Interface Mutations in a Nanobody Against a Bacterial Plasmid Stabilization System Protein

The starting design is a nanobody modelled against a largely helical face of a bacterial plasmid stabilization system protein. Residues are numbered sequentially along each chain, without an antibody scheme.

Target sequence: MRIIWSPLAVESVTEIAEYISQDKPSAAEKWVDTIFSKVEQLKSSPALGRIVPEISNDKFRELIYGNYRVIYRIEQSQISILTIRHGKQILPVEEIME

Starting nanobody: QLQLVESGGGLVQPGGSLRLSCEASGFTVSTVATGWYRQAPGKQRELVAFIIIKSTILYADSVKGRFTISRDNAKNTVYLQMNSLRPEDTAIYYCAANMLRGGPRRTYWGKGTPVTVSS

Predicted complex (target, then binder):
């Protein structure tokens, strides 16, 4: 399956990486590399992440890394990376499901 | 004031190469996450390649090994070298920048440059 990165997901990665980089630039690079590596596993294991509890739809899943949630959708021929949120943030469910 | 201007698109045969350029103004490319998206007719805009932070680059799976993103800070320009082109690469290619400008972080778009891969 292909991995498709939404603009919102790229914005999220960029924002989080810049935040981490303020403290330690090498930690930001490692965090981004780890996120990419975890997302890559979805190509062969689309259902690896758990169902997003805020969404009543089993096609919406999340990978957890530290305090971050990588929200993705399983589609017929691809996986869309929708956003990355801190675990304490409220998910904008309606915007995500559009 | 803020501008992204793409150039270098055109018609090319399968297996051919093109280099796209995106000249930025109103911000410095070395300080901003920048890259390329594309949109084929009837499809949603999809990521091609993006420089997230200095040494970390995200490529779409469909272009890995064929496309290379780079930048020239002296010219304030981002490049996409596209090799081994396929008909499936036919799309309008958009330069994009992700940054804060006095409000929420958002993606800013160029007008796009068309690429057609056809015999």
């Amino acid at each position: 399956m292909r991995i498709i990165w939404s603009p919102l997901a790229v914005e999220s990665v960029t924002e989080i990486a810049e935040y981490i980089s303020q403290d330690k630039p090498s930690a930001a690079e490692k965090w981004v590399d780890t996120i990419f590596s975890k997302v890559e596993q979805l190509k062969s294991s689309p259902a690896l992440g758990r169902i997003v509890p805020e969404i009543s739809n089993d096609k919406f899943r999340e990978l957890i890394y530290g305090n971050y949630r990588v929200i993705y959708r399983i589609e017929q021929s691809q996986i869309s990376i929708l956003t990355i949120r801190h675990g304490k943030q409220i998910l904008p469910v309606e915007e995500i499901m559009e | 004031q803020l501008q992204l201007v793409e150039s270098g698109g055109g018609l090319v045969q399968p297996g051919g190469s093109l280099r796209l350029s995106c000249e930025a103004s109103g911000f410095t490319v070395s300080t901003v996450a920048t890259g390329w998206y594309r949109q084929a007719p009837g499809k949603q805009r999809e990521l091609v390649a993006f420089i997230i932070i200095k040494s970390t680059i995200l490529y779409a799976d469909s272009v890995k090994g064929r496309f290379t993103i780079s930048r020239d800070n002296a010219k304030n320009t981002v490049y996409l070298q596209m090799n081994s082109l396929r008909p499936e690469d036919t799309a309008i290619y958009y330069c994009a920048a992700n940054m804060l400008r006095g409000g929420p972080r958002r993606t800013y778009w160029g007008k796009g440059t068309p690429v057609t891969v056809s015999s």

The binder's CDR2 residues Phe50, Ile52, Ile53 and Leu58, with framework Leu47, cover a hydrophobic strip that includes target Trp5, Val10, Val13, Ala17 and Phe36. CDR3 lies along target Glu11, Thr14, Glu15 and Glu18, while CDR1 meets Thr14. All structures and changes in binding described here are computational predictions, not experimental observations. Each trial mutates the best design so far, the incumbent, and is compared with it; mutations carry forward only when the variant ranks higher.

Trial 1 makes I52L/S55K in CDR2, where Ile52 rests on target Val13 and Ser55 grazes Glu29. The variant ranks lower. Leu52 shifts to target Val32, Lys55 finds no steady partner, and neighbouring Ile53 trades target Ala28 and Glu29 for Glu18. Leucine's different branching may reseat the loop.

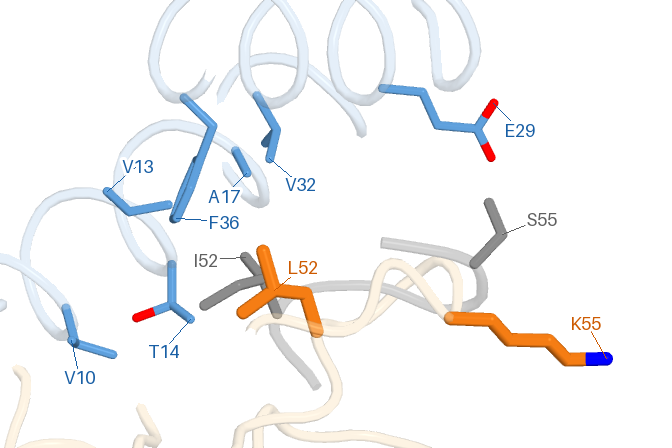
I52L/S55K near target Val13, Glu29 and Val32, with old side chains gray, new ones orange and target residues blue. These views use one predicted model apiece and draw its polar contacts as dashes; the text follows the consensus of the predictions, so the two can differ.

Trial 2, I52H/I53S, replaces the isoleucine on target Val13 and the one spanning Ala17, Ala28 and Glu29. It underperforms heavily in silico. No reliable pose emerges, plausibly because polar side chains cover this hydrophobic patch poorly.

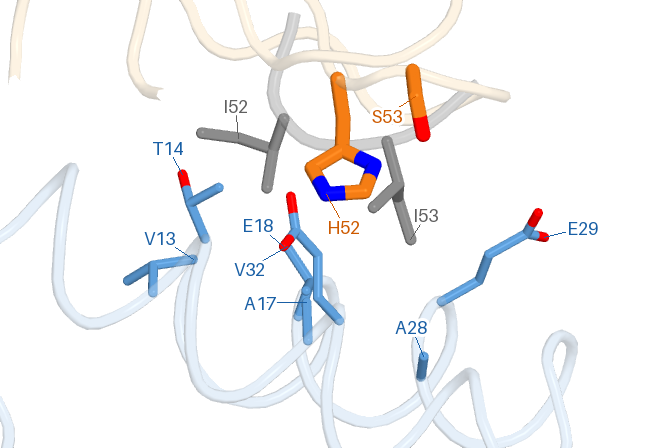
I52H/I53S laid onto the earlier design's pose, beside target Val13 and Ala17.

In trial 3, L58A/N98M alters CDR2 Leu58, which lies against target Trp5 and Phe36, and CDR3 Asn98, which meets Glu11 and Thr14. The ranking is essentially unchanged. Ala58 keeps only Phe36, and Met98 touches Val10 and Glu11, so a hydrophobic gain may offset a loss.

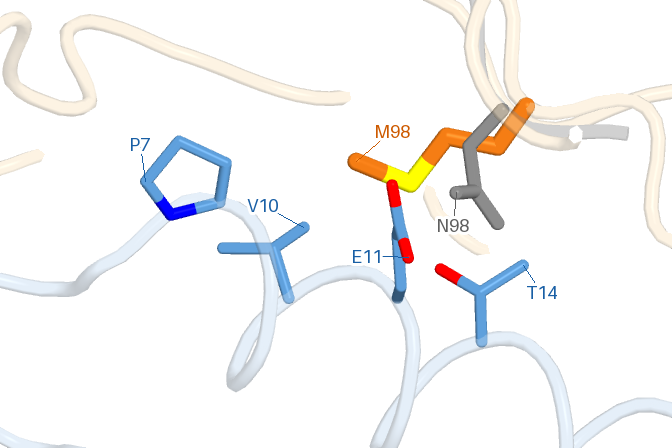
N98M with target Val10, Glu11 and Thr14.

Trial 4 combines A33V/I53E, changing the CDR1 alanine on target Thr14 and the isoleucine over Ala17, Ala28 and Glu29. It ranks far lower and cannot be placed with confidence. Valine may crowd Thr14, and glutamate would bring negative charge toward Glu29.

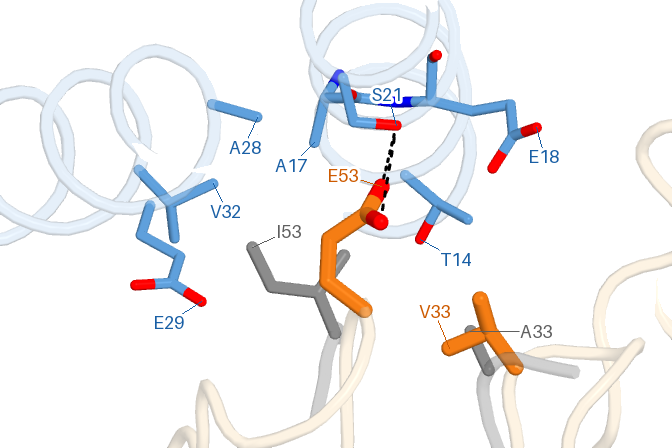
A33V/I53E with target Thr14, Ala17 and Glu29.

Trial 5, A33L/T56E, changes the same alanine beside target Thr14, along with CDR2 Thr56, which touches target Val32. This variant also underperforms badly in silico, and its pose is uncertain. Excess bulk at 33 and repulsion from target Glu29 and Asp33 are both possible causes.

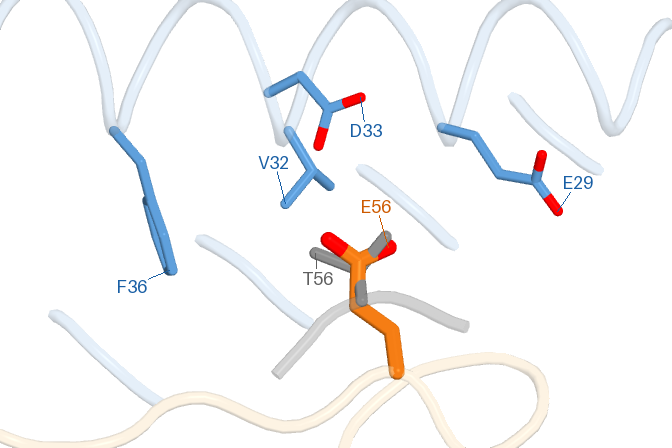
T56E with target Glu29, Val32 and Asp33.

Trial 6 introduces two aromatics, T56F/N98Y, where threonine meets target Val32 and asparagine meets Glu11 and Thr14. The result ranks lower. Phe56 spreads across target Val32, Asp33 and Phe36, Tyr98 keeps the old partners, and framework Asp61 loses its packing against target Lys43. The contacts do not clearly explain the decline.

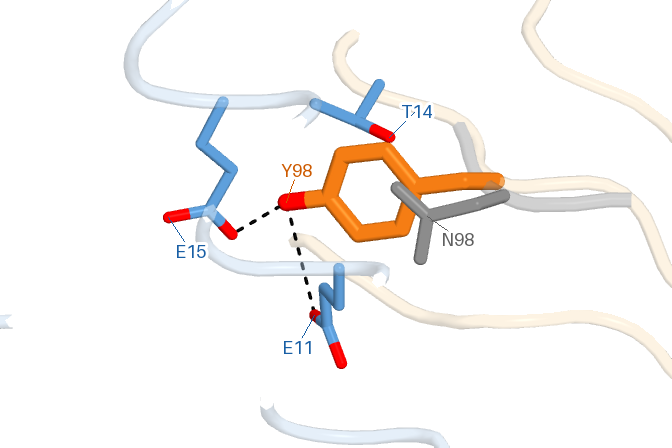
N98Y with target Glu11, Thr14 and Glu15.

In trial 7, A33G/T56L/M99L replaces the residues on target Thr14 and Val32, plus a CDR3 methionine with no stable contact. It ranks about level with the incumbent, which stays. Gly33 only brushes Thr14 and Glu18, Leu56 picks up Glu29 as Ile53 releases it, and Leu99 remains unengaged. The alanine's methyl group appears dispensable.

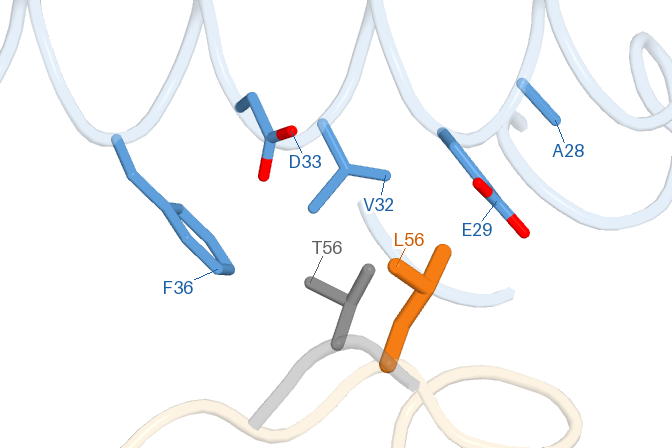
T56L with target Glu29, Val32 and Asp33.

Trial 8 makes T56S/R106N, at the threonine on target Val32 and a CDR3 arginine that skims Glu11. It outperforms the start in silico and becomes the incumbent. Ser56 retains Val32 and hydrogen bonds to target Asp33, while Asn106 stays marginal. Elsewhere, Ile52 reaches target Val32, and hydrogen bonds form from the Ser55 backbone to Glu29 and from Asn98 to Thr14, although some packing on target Pro7, Ala28 and Lys43 is lost. The new bonds probably help, but neither mutation is tested alone.

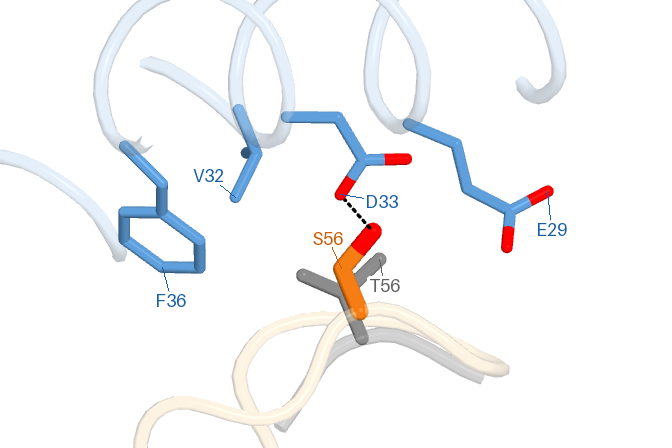
T56S with target Val32, Asp33 and Phe36.

Trial 9, V32T/R105L, changes the binder's own Val32, a CDR1 residue without a steady partner, and CDR3 Arg105, which in this incumbent leans on target Glu11. The variant ranks higher, and both mutations are kept. Thr32 still makes no lasting contact, whereas Leu105 lies across Glu11, Thr14 and Glu15. Even an acidic helix offers nonpolar surface in its side-chain carbons, and covering these may account for the gain.

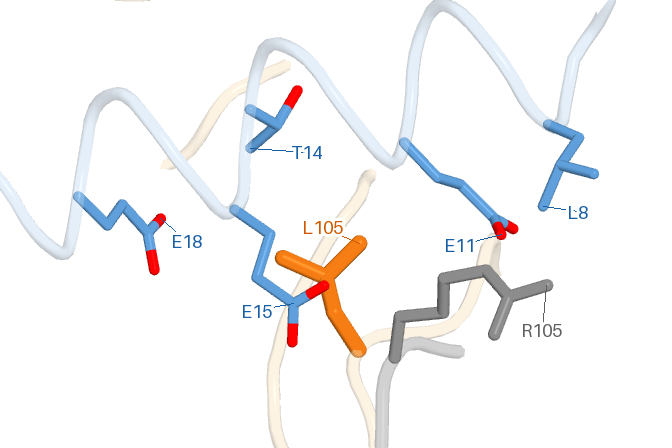
R105L with target Glu11, Thr14, Glu15 and Glu18.

Trial 10 applies A33Y/F50M/L58K where Ala33 touches target Thr14, Phe50 covers Val10, and Leu58 meets Trp5 and Phe36. It ranks far below the incumbent, with no dependable pose. Tyrosine may be too large for its site, and lysine would put a charge against two aromatic rings.

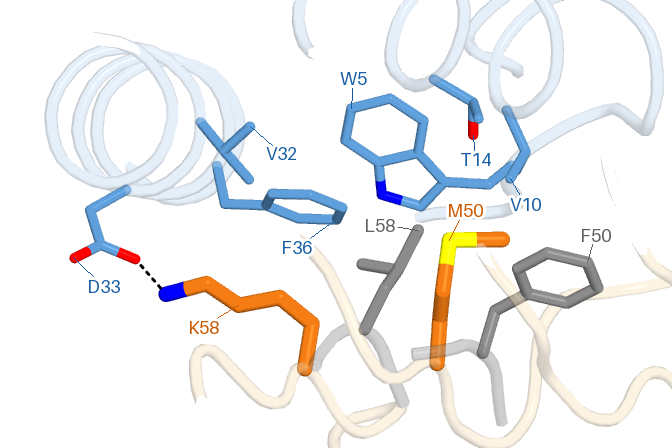
F50M/L58K with target Trp5, Val10 and Phe36.

In trial 11, A33G/S56K removes the methyl group on target Thr14 and replaces the serine that touches target Val32 and bonds to Asp33. The pair underperforms in silico. Gly33 hardly reaches the target, while Lys56 runs along Glu29 and Val32 and forms a salt bridge with Asp33. Ile53 regains Ala28, but Ile52 leaves Val32 and framework Lys64 loses its salt bridge to target Glu40, losses that may outweigh the new charge pair.

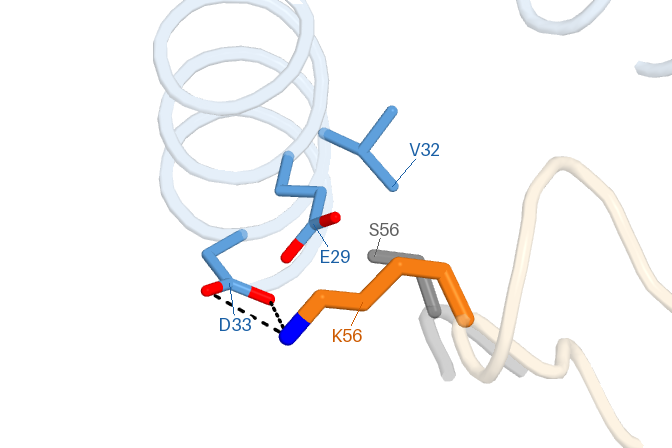
S56K with target Glu29, Val32 and Asp33.

Trial 12, S56D/N98D, substitutes aspartate for the residues hydrogen bonded to target Asp33 and Thr14. It ranks much lower. Both bonds disappear, with Asp56 now close to target Asp33 and Asp98 close to Glu11. Repulsion between like charges is the likely reason.

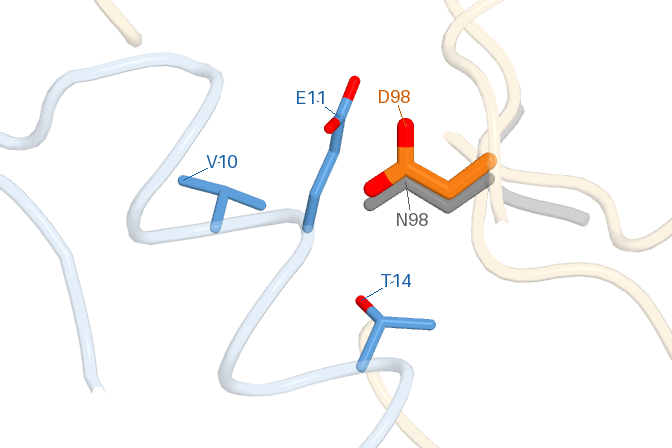
N98D with target Val10, Glu11 and Thr14.

Trial 13 makes F50Y/S56L, at the ring on target Val10 and the serine on target Val32 and Asp33. In silico, it underperforms by a wide margin. Tyr50 and Leu56 keep Val10 and Val32, and binder Lys54 gains a salt bridge to Glu29, but the Asp33 bond goes, Ile52 leaves Val13 and Asn98 leaves Glu11. Since Leu56 is tolerated in trial 7, the added hydroxyl may share the blame with the lost bond.

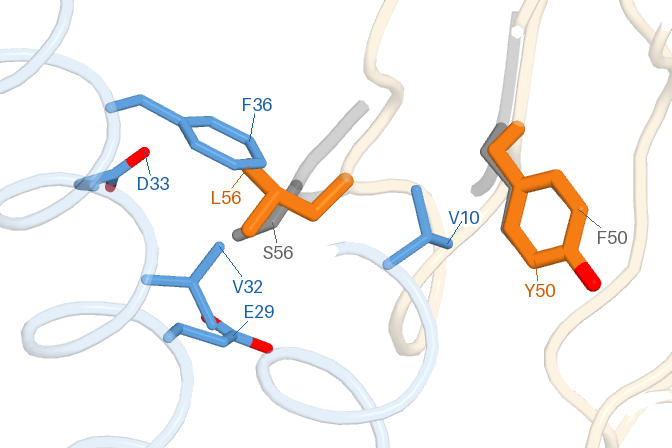
F50Y/S56L with target Val10, Val32 and Asp33.

With F50I/I52L, trial 14 exchanges the side chains on target Val10, Val13 and Val32 for other hydrophobic ones. The variant ranks far lower. Ile50 holds Val10, but Leu52 moves to Phe36, and Ser56 loses both Val32 and Asp33. As in trial 1, leucine abandons Val13, suggesting that shape matters here as well as hydrophobicity.

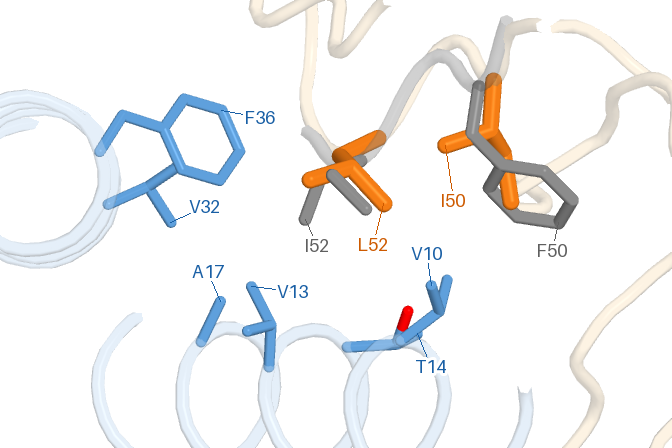
F50I/I52L with target Val10, Val13, Val32 and Phe36.

Trial 15, I52T/S55R, alters the isoleucine on target Val13 and Val32 and the serine hydrogen bonded to Glu29. It underperforms severely in silico and yields no trustworthy pose. Threonine may be too small and polar for the valines, or arginine may disturb the loop at Glu29.

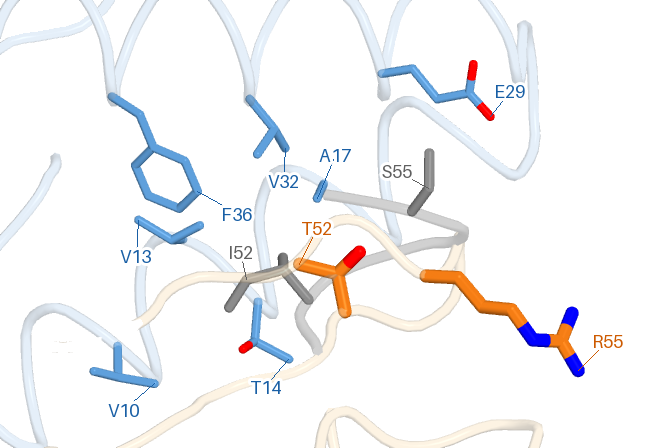
I52T/S55R with target Val13, Glu29 and Val32.

In trial 16, I52E/T107I changes that isoleucine on the two target valines and CDR3 Thr107, whose backbone and side chain both bond to target Glu11. Again the variant ranks far lower, with its placement unresolved. Burying a carboxylate and removing a bonding hydroxyl could each be costly.

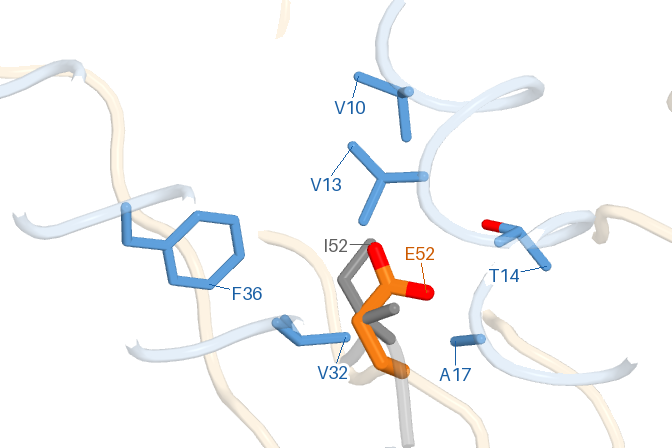
I52E laid onto the earlier design's pose, near target Val13 and Val32.

Trial 17 combines A33G/S56K/L105F, where Ala33 touches target Thr14, Ser56 engages target Val32 and Asp33, and Leu105 covers Glu11, Thr14 and Glu15. It outperforms the incumbent in silico and replaces it. Gly33 makes only glancing contact, Lys56 pairs with Asp33, and Ile52 again leaves Val32, while Phe105 keeps leucine's partners and extends to Glu18. Only L105F separates this variant from the lower-ranked one in trial 11, so it earns the credit in this background, probably because the ring covers more of the helix.

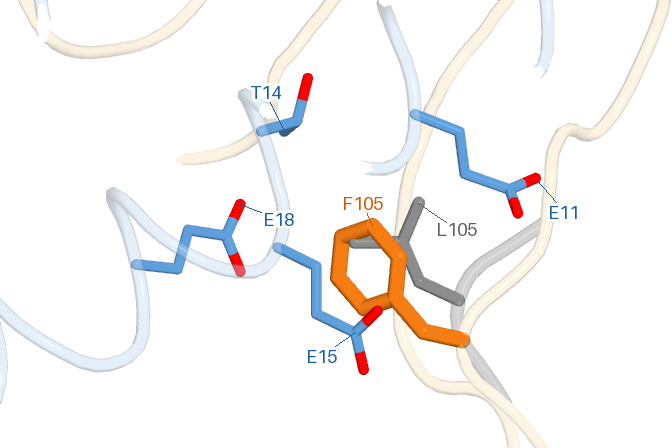
L105F with target Glu11, Thr14, Glu15 and Glu18.

Trial 18, I53V/F105W/T107I, changes the isoleucine on target Ala17, the ring stretching from Glu11 to Glu18, and the threonine bonded to Glu11. It ranks much lower. Val53 keeps Ala17, but Trp105 shifts to target Leu8 and Glu11, and Ile107 touches Pro7 and Glu11 without hydrogen bonding. Asn98 also loses its bond to Thr14. New hydrogen bonds from Trp105 and Asn98 to Glu11, and binder Leu100 settling on Glu15 and Glu18, apparently fail to compensate.

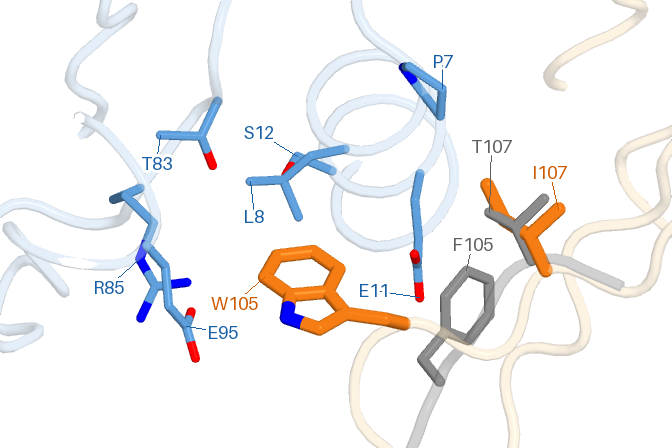
F105W/T107I near target Pro7, Leu8 and Glu11, with the old binder laid onto the new pose.

Trial 19 makes F50L/I52P/L58I along the residues covering target Val10, Val13, Trp5 and Phe36. The variant underperforms greatly in silico, and no convincing pose is found. Proline may distort CDR2 while the other mutations reshape its packing surface.

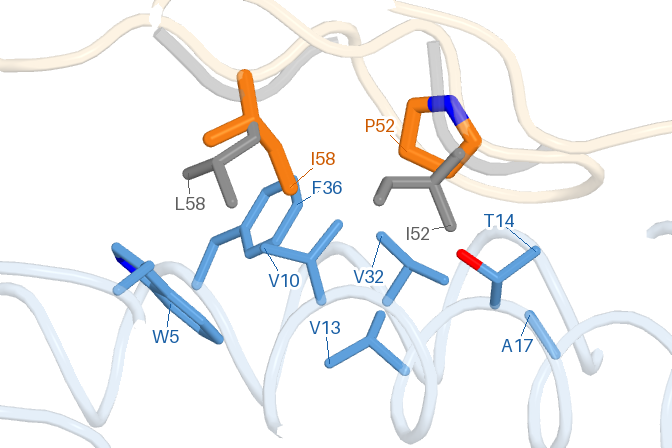
I52P/L58I laid onto the earlier design's pose, with target Trp5, Val13 and Phe36.

The best design overall comes from trial 17 and ranks far higher than the start, with a confidently predicted interface. It carries V32T/A33G/T56K/R105F/R106N, accumulated through trials 8, 9 and 17.

Final nanobody: QLQLVESGGGLVQPGGSLRLSCEASGFTVSTTGTGWYRQAPGKQRELVAFIIIKSKILYADSVKGRFTISRDNAKNTVYLQMNSLRPEDTAIYYCAANMLRGGPFNTYWGKGTPVTVSS

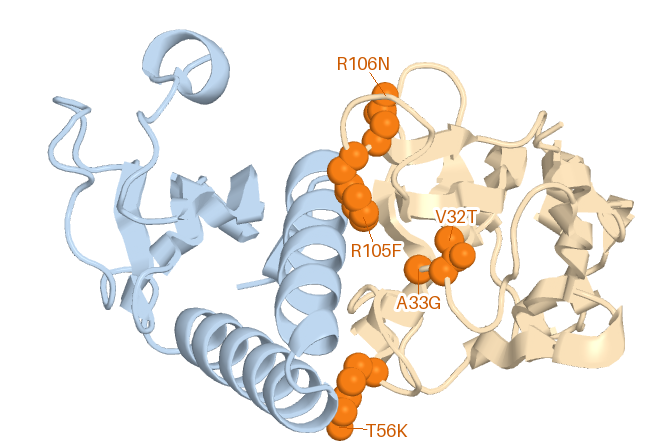
The whole final complex, with the target pale blue, the binder pale orange and side chains that differ from the start as orange spheres.

The predictions favor a binder that preserves the hydrophobic core: Leu47 and Phe50 on target Val10, Ile52 on Val13, Ile53 on Ala17, and Leu58 on Trp5 and Phe36. Every variant altering binder position 50, 52 or 53 ranks lower, although always in company with other mutations. On the acidic stretch, they favor phenylalanine at 105, flanked by neutral hydrogen-bond donors, Asn98 for target Thr14 and Thr107 for Glu11. Position 56 accommodates serine or lysine facing target Asp33, with no evidence that lysine is superior. Around the rim, binder Tyr37 rests on Pro7, and Lys54, Asp61 and Lys64 form modelled salt bridges with target Glu29, Lys43 and Glu40, respectively, though these positions are untested.

The predictions weigh against anything larger than alanine at binder position 33, acidic residues at 53, 56 or 98, and polar or differently shaped replacements for Ile52. They also disfavor the variants carrying isoleucine at 107, including the one that enlarges Phe105 to tryptophan.